# A nanobody against a Cytophagales addiction module component

The binder covers a largely helical surface, rich in acidic side chains, on an addiction module component from Cytophagales.

Target sequence: MSAEKMEQALINAKDKLTKLNIEEQLVSEIEWCLGSYTHDHNPAGLYEKGEQAKTALESYKKDNPRKVSKKLLDDLSKALKAQ

Starting nanobody: EVQLVESGGGLVQPGGSLRLSCAASGFTFDEYFMYWVRQAPGKGLEWVASISRDGDSKYYVDSVKGRFTISRDNAKKSLYLQMNSLRAEDTAVYYCARRNFSDRSSYSAEAPFGYRGQGTLVTVSS

The predicted pose of the binder on its target:
């Protein structure tokens, strides 16, 4: 339940980072963690990458407020706090 | 070299409590998420808990939520697991671990926890 919410929020964050063409290394690590979760249902990496994605997108939004929606960041925050 | 040394395991009755400790060295401890994982007899590794670099965010597998508390002391380079309301199914070797994203050759649950100590045995039995 909370892991599924984290998975979806992280997919959305990864898609946004990709569209913005930033954080290429982080995007690669997120993709690996999503594949790992699908393979063995271990969500541990999702939370670590979720926090990193949130930090990156918050930093980007500071300088580009219209490029990152509040909803995206709120969904990510809620998923991280569901633990 | 990375070293993680777990301690605090033992034999305890159901409903009892234990506090596990982990001493870390050989890396910049406060730059990493830290993890507790466990391995029950004849089973694979199971993620138990993780904690963010500054200790502000904590994550748990559903089976231990409300009973276990992970914590860290970055000045002492130490990781802890407070285990309350222990059950027989909590019997396992518990490992302090750090993830390694450098080796992404497989998606197995064990691959990213290559940096772990010798473990400490927790036995919950009447």
């Amino acid at each position: 339940m909370s892991a599924e919410k984290m998975e979806q929020a992280l997919i959305n964050a990864k898609d946004k980072l990709t569209k913005l063409n930033i954080e290429e290394q982080l995007v690669s690590e997120i993709e690996w963690c999503l594949g790992s979760y699908t393979h063995d249902h271990n969500p541990a990496g999702l939370y670590e990458k979720g926090e990193q994605a949130k930090t990156a997108l918050e930093s980007y939004k500071k300088d580009n407020p219209r490029k990152v929606s509040k909803k995206l960041l709120d969904d990510l925050s809620k998923a991280l706090k569901a633990q | 070299e990375v070293q993680l040394v777990e301690s605090g395991g033992g034999l305890v009755q159901p409903g009892g409590s234990l506090r596990l400790s982990c001493a870390a060295s050989g890396f910049t401890f406060d730059e990493y998420f830290m993890y507790w994982v466990r391995q029950a007899p004849g089973k694979g590794l199971e993620w138990v808990a993780s904690i963010s670099r500054d200790g502000d965010s904590k994550y748990y597998v559903d089976s231990v939520k409300g009973r276990f508390t992970i914590s860290r002391d970055n000045a002492k380079k130490s990781l802890y697991l407070q285990m309350n309301s222990l059950r027989a199914e909590d019997t396992a070797v518990y490992y302090c671990a750090r993830r390694n994203f450098s080796d992404r050759s497989s998606y197995s649950a064990e691959a990213p926890f290559g940096y772990r100590g010798q473990g400490t045995l927790v036995t919950v039995s009447s």

Every structure and binding effect here comes from computation, not measurement. Numbering runs sequentially along each chain rather than following an antibody scheme. Each variant is made from, and compared with, the best design so far, called the reference.

## CDR2 and CDR3

Problem: What does Tyr59Lys do in the binder's CDR2 loop?

Solution: Predicted binding is weaker, so Tyr59 stays. An aromatic ring gives way to a flexible, positive side chain, but neither design has a reliable pose to explain the loss.

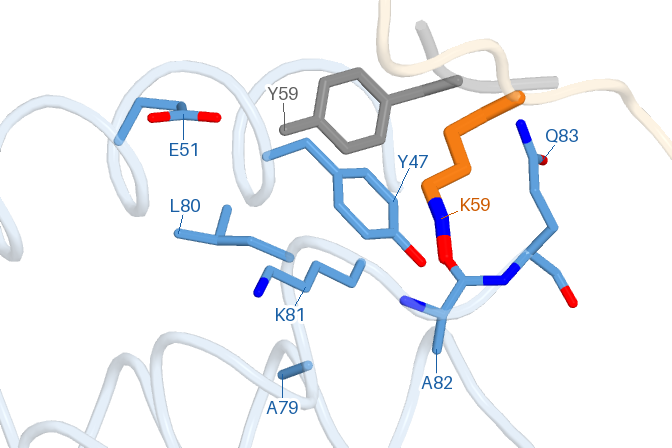
Tyr59Lys, with the old side chain gray, the new one orange, and target residues including Tyr47, Glu51 and Leu80 blue. Throughout, dashed lines are the polar contacts of just the one model drawn; the text goes by what most predictions agree on, which may be fewer bonds.

Problem: How does Ser106Arg fare in CDR3?

Solution: It is predicted to bind worse and is dropped. The binder's placement remains uncertain, so no contact can be blamed.

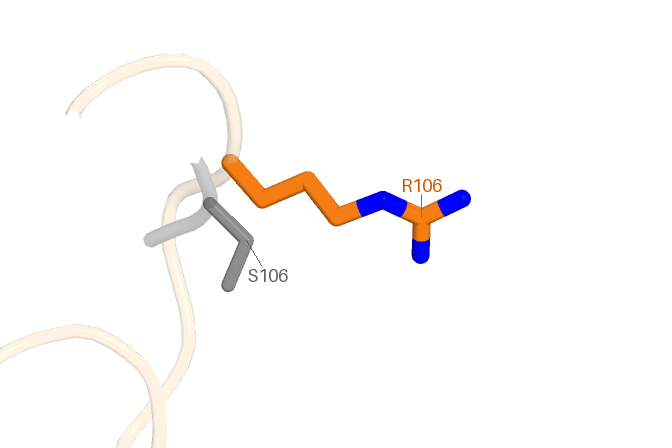
Ser106Arg, with no target residue near enough to draw.

Problem: What follows from Pro112Phe, also in CDR3?

Solution: Predicted binding is far stronger, and this variant becomes the reference. A well-defined pose appears, with Phe112 against target Trp32, Ala44 and Gly45. The small alanine and glycine probably leave room for a flat, nonpolar ring beside the tryptophan.

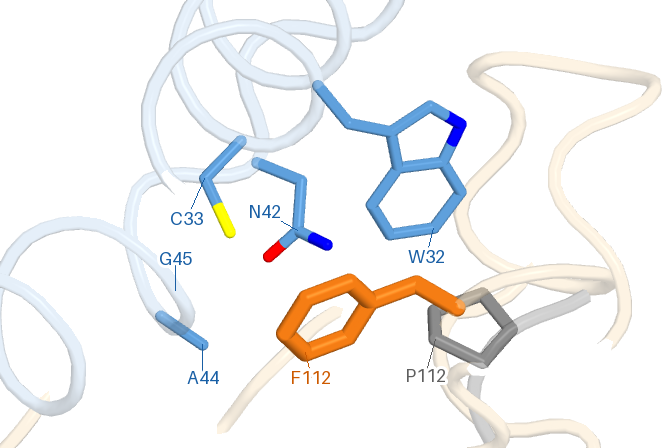
Pro112Phe with target Trp32, Ala44 and Gly45.

Problem: Back in CDR2, what is the effect of Tyr59Ile?

Solution: The calculation disfavors it. Tyr59 touches target Tyr47, Glu51 and Leu80 and hydrogen-bonds to Glu51, whereas isoleucine, shorter and without a hydroxyl, reaches only Tyr47. In the binder's framework, Trp47 also loses contact with target Tyr47, and Lys65 with target Gln83.

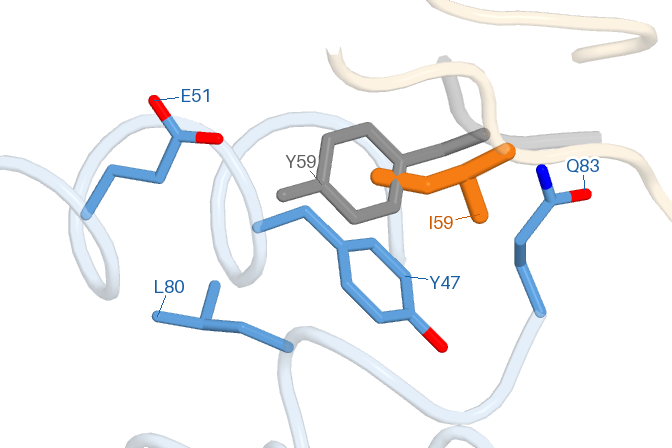
Tyr59Ile with target Tyr47, Glu51, Leu80 and Gln83.

Problem: How does Phe112Leu compare with the reference?

Solution: It is predicted to bind far worse. Without the ring against target Trp32, Ala44 and Gly45, the pose becomes uncertain. Leucine is also nonpolar, which suggests that shape matters here.

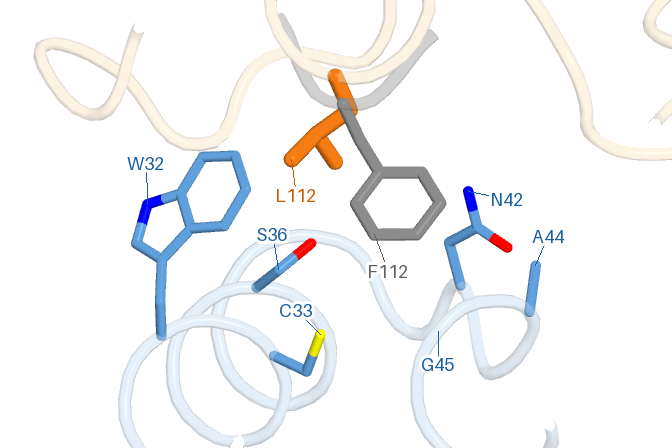
Phe112Leu beside target Trp32, Ala44 and Gly45.

## CDR1 and CDR3 along the target helices

Problem: What happens with Phe113His in CDR3?

Solution: Predicted binding is much weaker. Phe113 rests on target Asn42 and Ala44, while the histidine variant cannot be placed reliably. A smaller, more polar ring may cover this patch poorly.

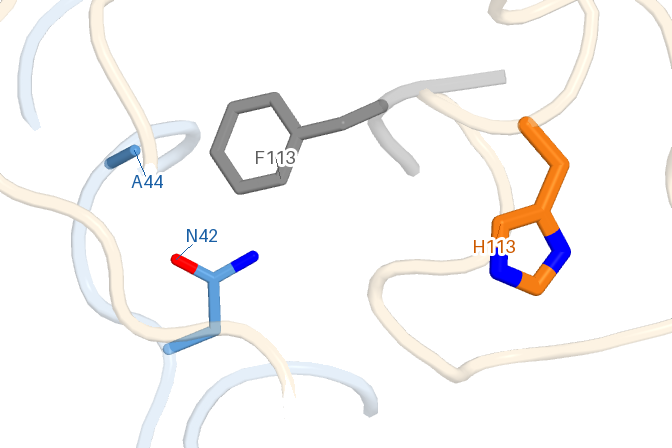
Phe113His laid onto the reference pose, with target Asn42 and Ala44.

Problem: What does Phe33Leu do in CDR1?

Solution: The mutation is computed to be highly unfavorable. Phe33 lies against target Glu48 and Glu51, and leucine yields no dependable pose. Glutamates have nonpolar stems, which a broad ring may cover better.

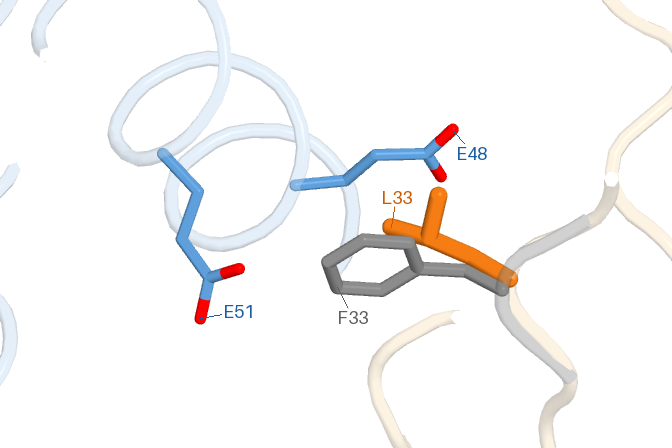
Phe33Leu laid onto the reference pose, with target Glu48 and Glu51.

Problem: How does Ala111Glu fare in CDR3?

Solution: Predicted binding is about the same, and Ala111 stays. Either side chain only grazes target Trp32.

Changes elsewhere may cancel out. Binder Arg99 gains contact with target Trp32, while binder Ser102 meets target Glu29 and hydrogen-bonds to target Gln25. The binder's Lys65, Phe101 and Arg104 lose links to target Gln83, Glu29 and Ser28, respectively.

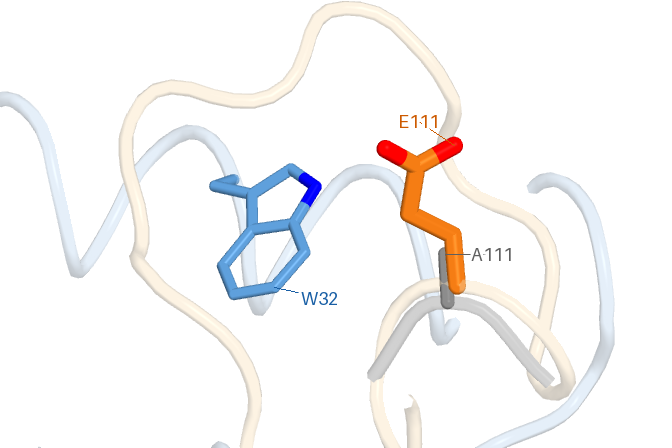
Ala111Glu beside target Trp32.

Problem: What is the effect of Phe33Ile?

Solution: The variant is predicted to bind far worse. The ring's contacts with target Glu48 and Glu51 give way to an unsettled pose. Like leucine, isoleucine seems a poor substitute for a flat surface.

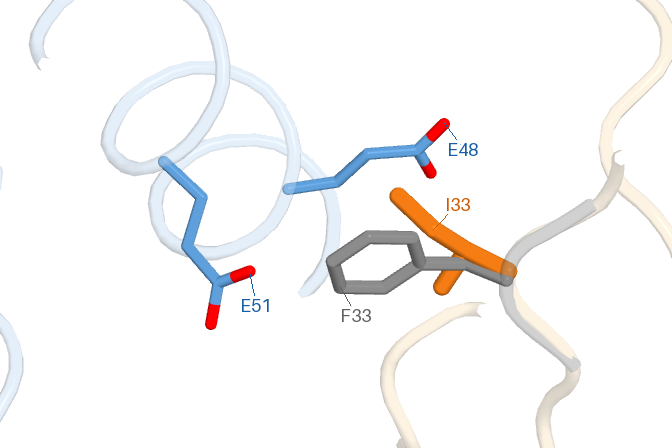
Phe33Ile laid onto the reference pose, with target Glu48 and Glu51.

Problem: What follows from Phe101Pro in CDR3?

Solution: The calculation favors it, and it joins Pro112Phe in the reference. Phe101 touches target Glu29 and Lys49, yet proline makes no consistent contact, and binder Tyr107 stops packing against target Ser36. The contacts do not explain the gain, though proline may stiffen the loop in a useful shape.

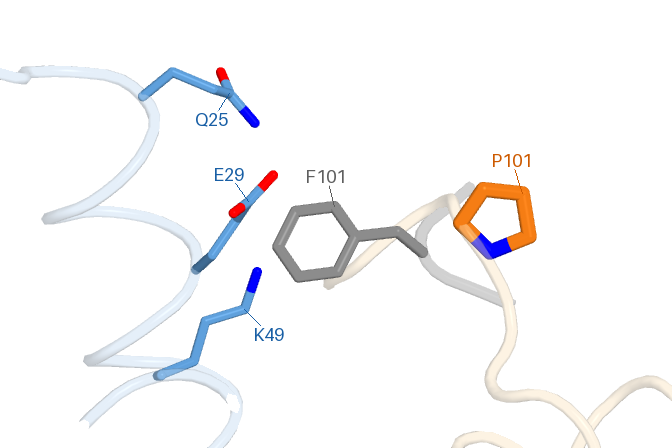
Phe101Pro with target Gln25, Glu29 and Lys49.

Problem: How does Phe113Glu compare?

Solution: Predicted binding is far weaker. The ring on target Asn42 and Ala44 is gone, and no clear pose remains. Together with the histidine result, this suggests a need for a large nonpolar side chain.

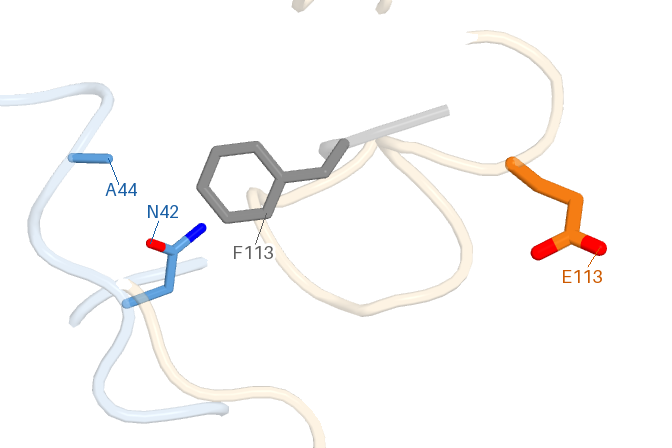
Phe113Glu laid onto the reference pose, with target Asn42 and Ala44.

Problem: What does Arg99Thr do in CDR3?

Solution: This variant is predicted to bind better and becomes the reference. Arg99 packs against target Glu48 and forms a salt bridge with it, but also sits near the positive target Lys49. Threonine only brushes Glu48, so relief from repulsion may outweigh the lost bridge.

Shifts nearby may also contribute. Binder Pro101 now meets target Trp32 and binder Arg104 meets target Glu29, although Phe112 loses target Ala44.

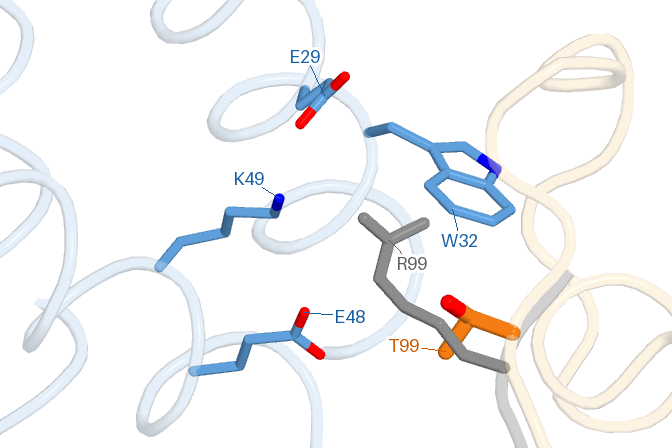
Arg99Thr with target Glu29, Trp32, Glu48 and Lys49.

## Around target Trp32 and the nearby glutamates

Problem: What happens with Tyr107Ile in CDR3?

Solution: It is computed to be unfavorable. Tyrosine lies against target Trp32, Gly35 and His39. Isoleucine trades Trp32 for target Ser36 while keeping the other contacts and a backbone hydrogen bond to that serine. Losing the tryptophan is the likely cost.

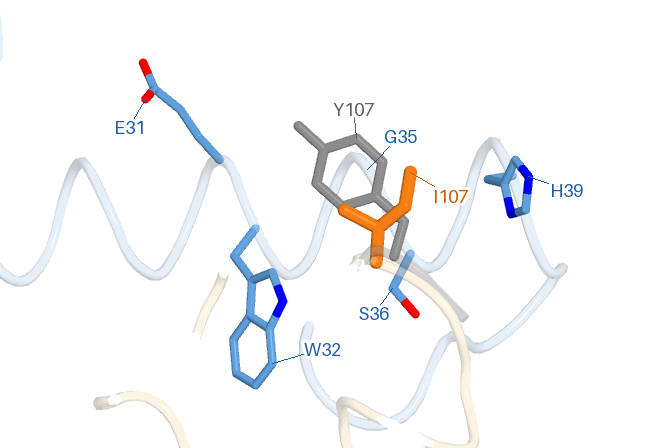
Tyr107Ile with target Trp32, Gly35, Ser36 and His39.

Problem: How does Phe112Glu fare?

Solution: The calculation strongly disfavors it. In this reference Phe112 sits against target Trp32, Cys33 and Gly45, and glutamate leaves the pose unresolved. Burying a charge on this nonpolar patch is probably costly.

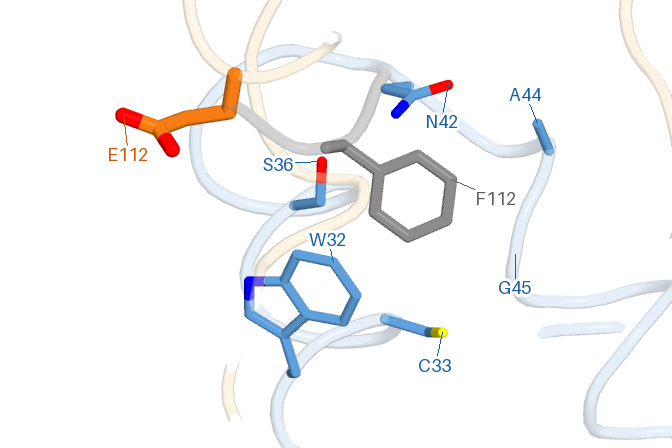
Phe112Glu laid onto the reference pose, with target Trp32, Cys33 and Gly45.

Problem: What is the effect of Phe33Tyr?

Solution: Predicted binding is much weaker. Phenylalanine contacts target Glu48 and Glu51, but tyrosine finds no lasting partner. Its extra hydroxyl may not fit, so an aromatic ring alone appears insufficient.

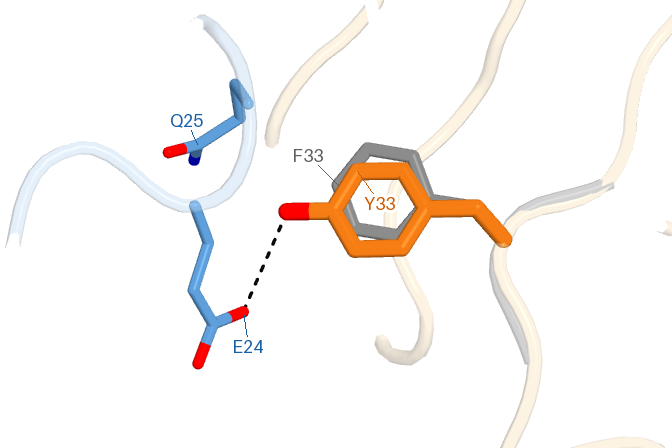
Phe33Tyr with the old binder laid onto the new pose, near target Glu24 and Gln25.

Problem: What does Phe112Ile do?

Solution: It is predicted to bind far worse. With the ring removed from target Trp32, Cys33 and Gly45, the binder has no convincing placement. As with leucine, a branched chain probably cannot reproduce the ring's fit.

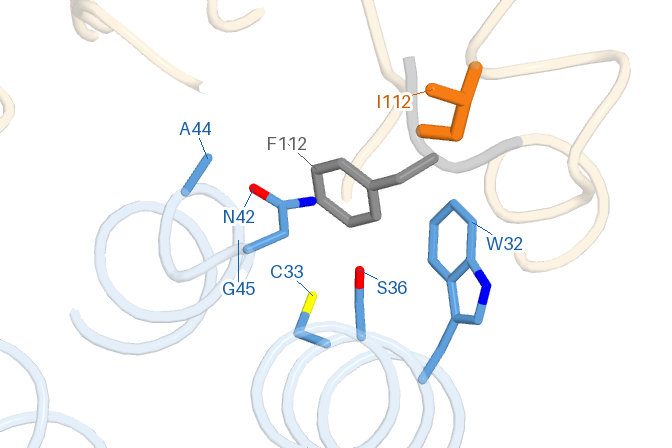
Phe112Ile laid onto the reference pose, with target Trp32, Cys33 and Gly45.

Problem: What follows from Arg104Met in CDR3?

Solution: Predicted binding is essentially unchanged, so Arg104 stays. Both side chains lie along target Glu29 and Trp32, and methionine replaces a hydrogen bond to target Ser28 with packing. Length may matter more here than charge.

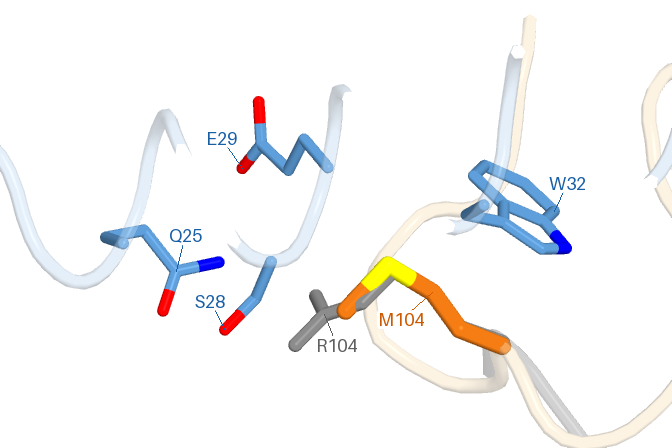
Arg104Met with target Ser28, Glu29 and Trp32.

## The whole interface

The best design carries Arg99Thr+Phe101Pro+Pro112Phe. It has a confidently modelled interface and is predicted to bind far better than the start.

Final sequence: EVQLVESGGGLVQPGGSLRLSCAASGFTFDEYFMYWVRQAPGKGLEWVASISRDGDSKYYVDSVKGRFTISRDNAKKSLYLQMNSLRAEDTAVYYCARTNPSDRSSYSAEAFFGYRGQGTLVTVSS

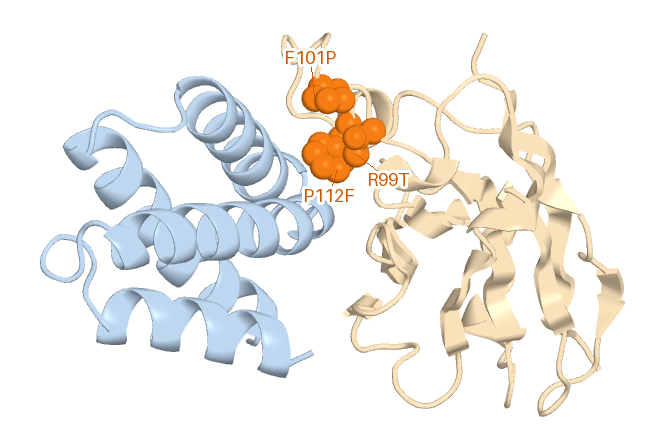
The final complex, with the target pale blue, the binder pale orange and the side chains changed by Arg99Thr+Phe101Pro+Pro112Phe as orange spheres.

The predictions favor a binder built around phenylalanines: Phe112 on target Trp32, Cys33 and Gly45, Phe113 on target Asn42 and Ala44, and Phe33 across target Glu48 and Glu51. Tyrosines support them, with binder Tyr59 hydrogen-bonding to target Glu51 and binder Tyr107 reaching target Trp32.

Within CDR3, the calculation prefers proline to phenylalanine at 101, and small, neutral threonine to arginine at 99, near target Lys49. Position 104 accepts either long side chain tried, and 111 accepts alanine or glutamate.

The predictions argue against replacing rings with branched aliphatic chains at binder positions 33, 59, 107 and 112, placing polar or charged groups at 112 or 113, and adding a hydroxyl at 33. Although the target surface is acidic, they appear to reward well-fitted rings more than positive charge.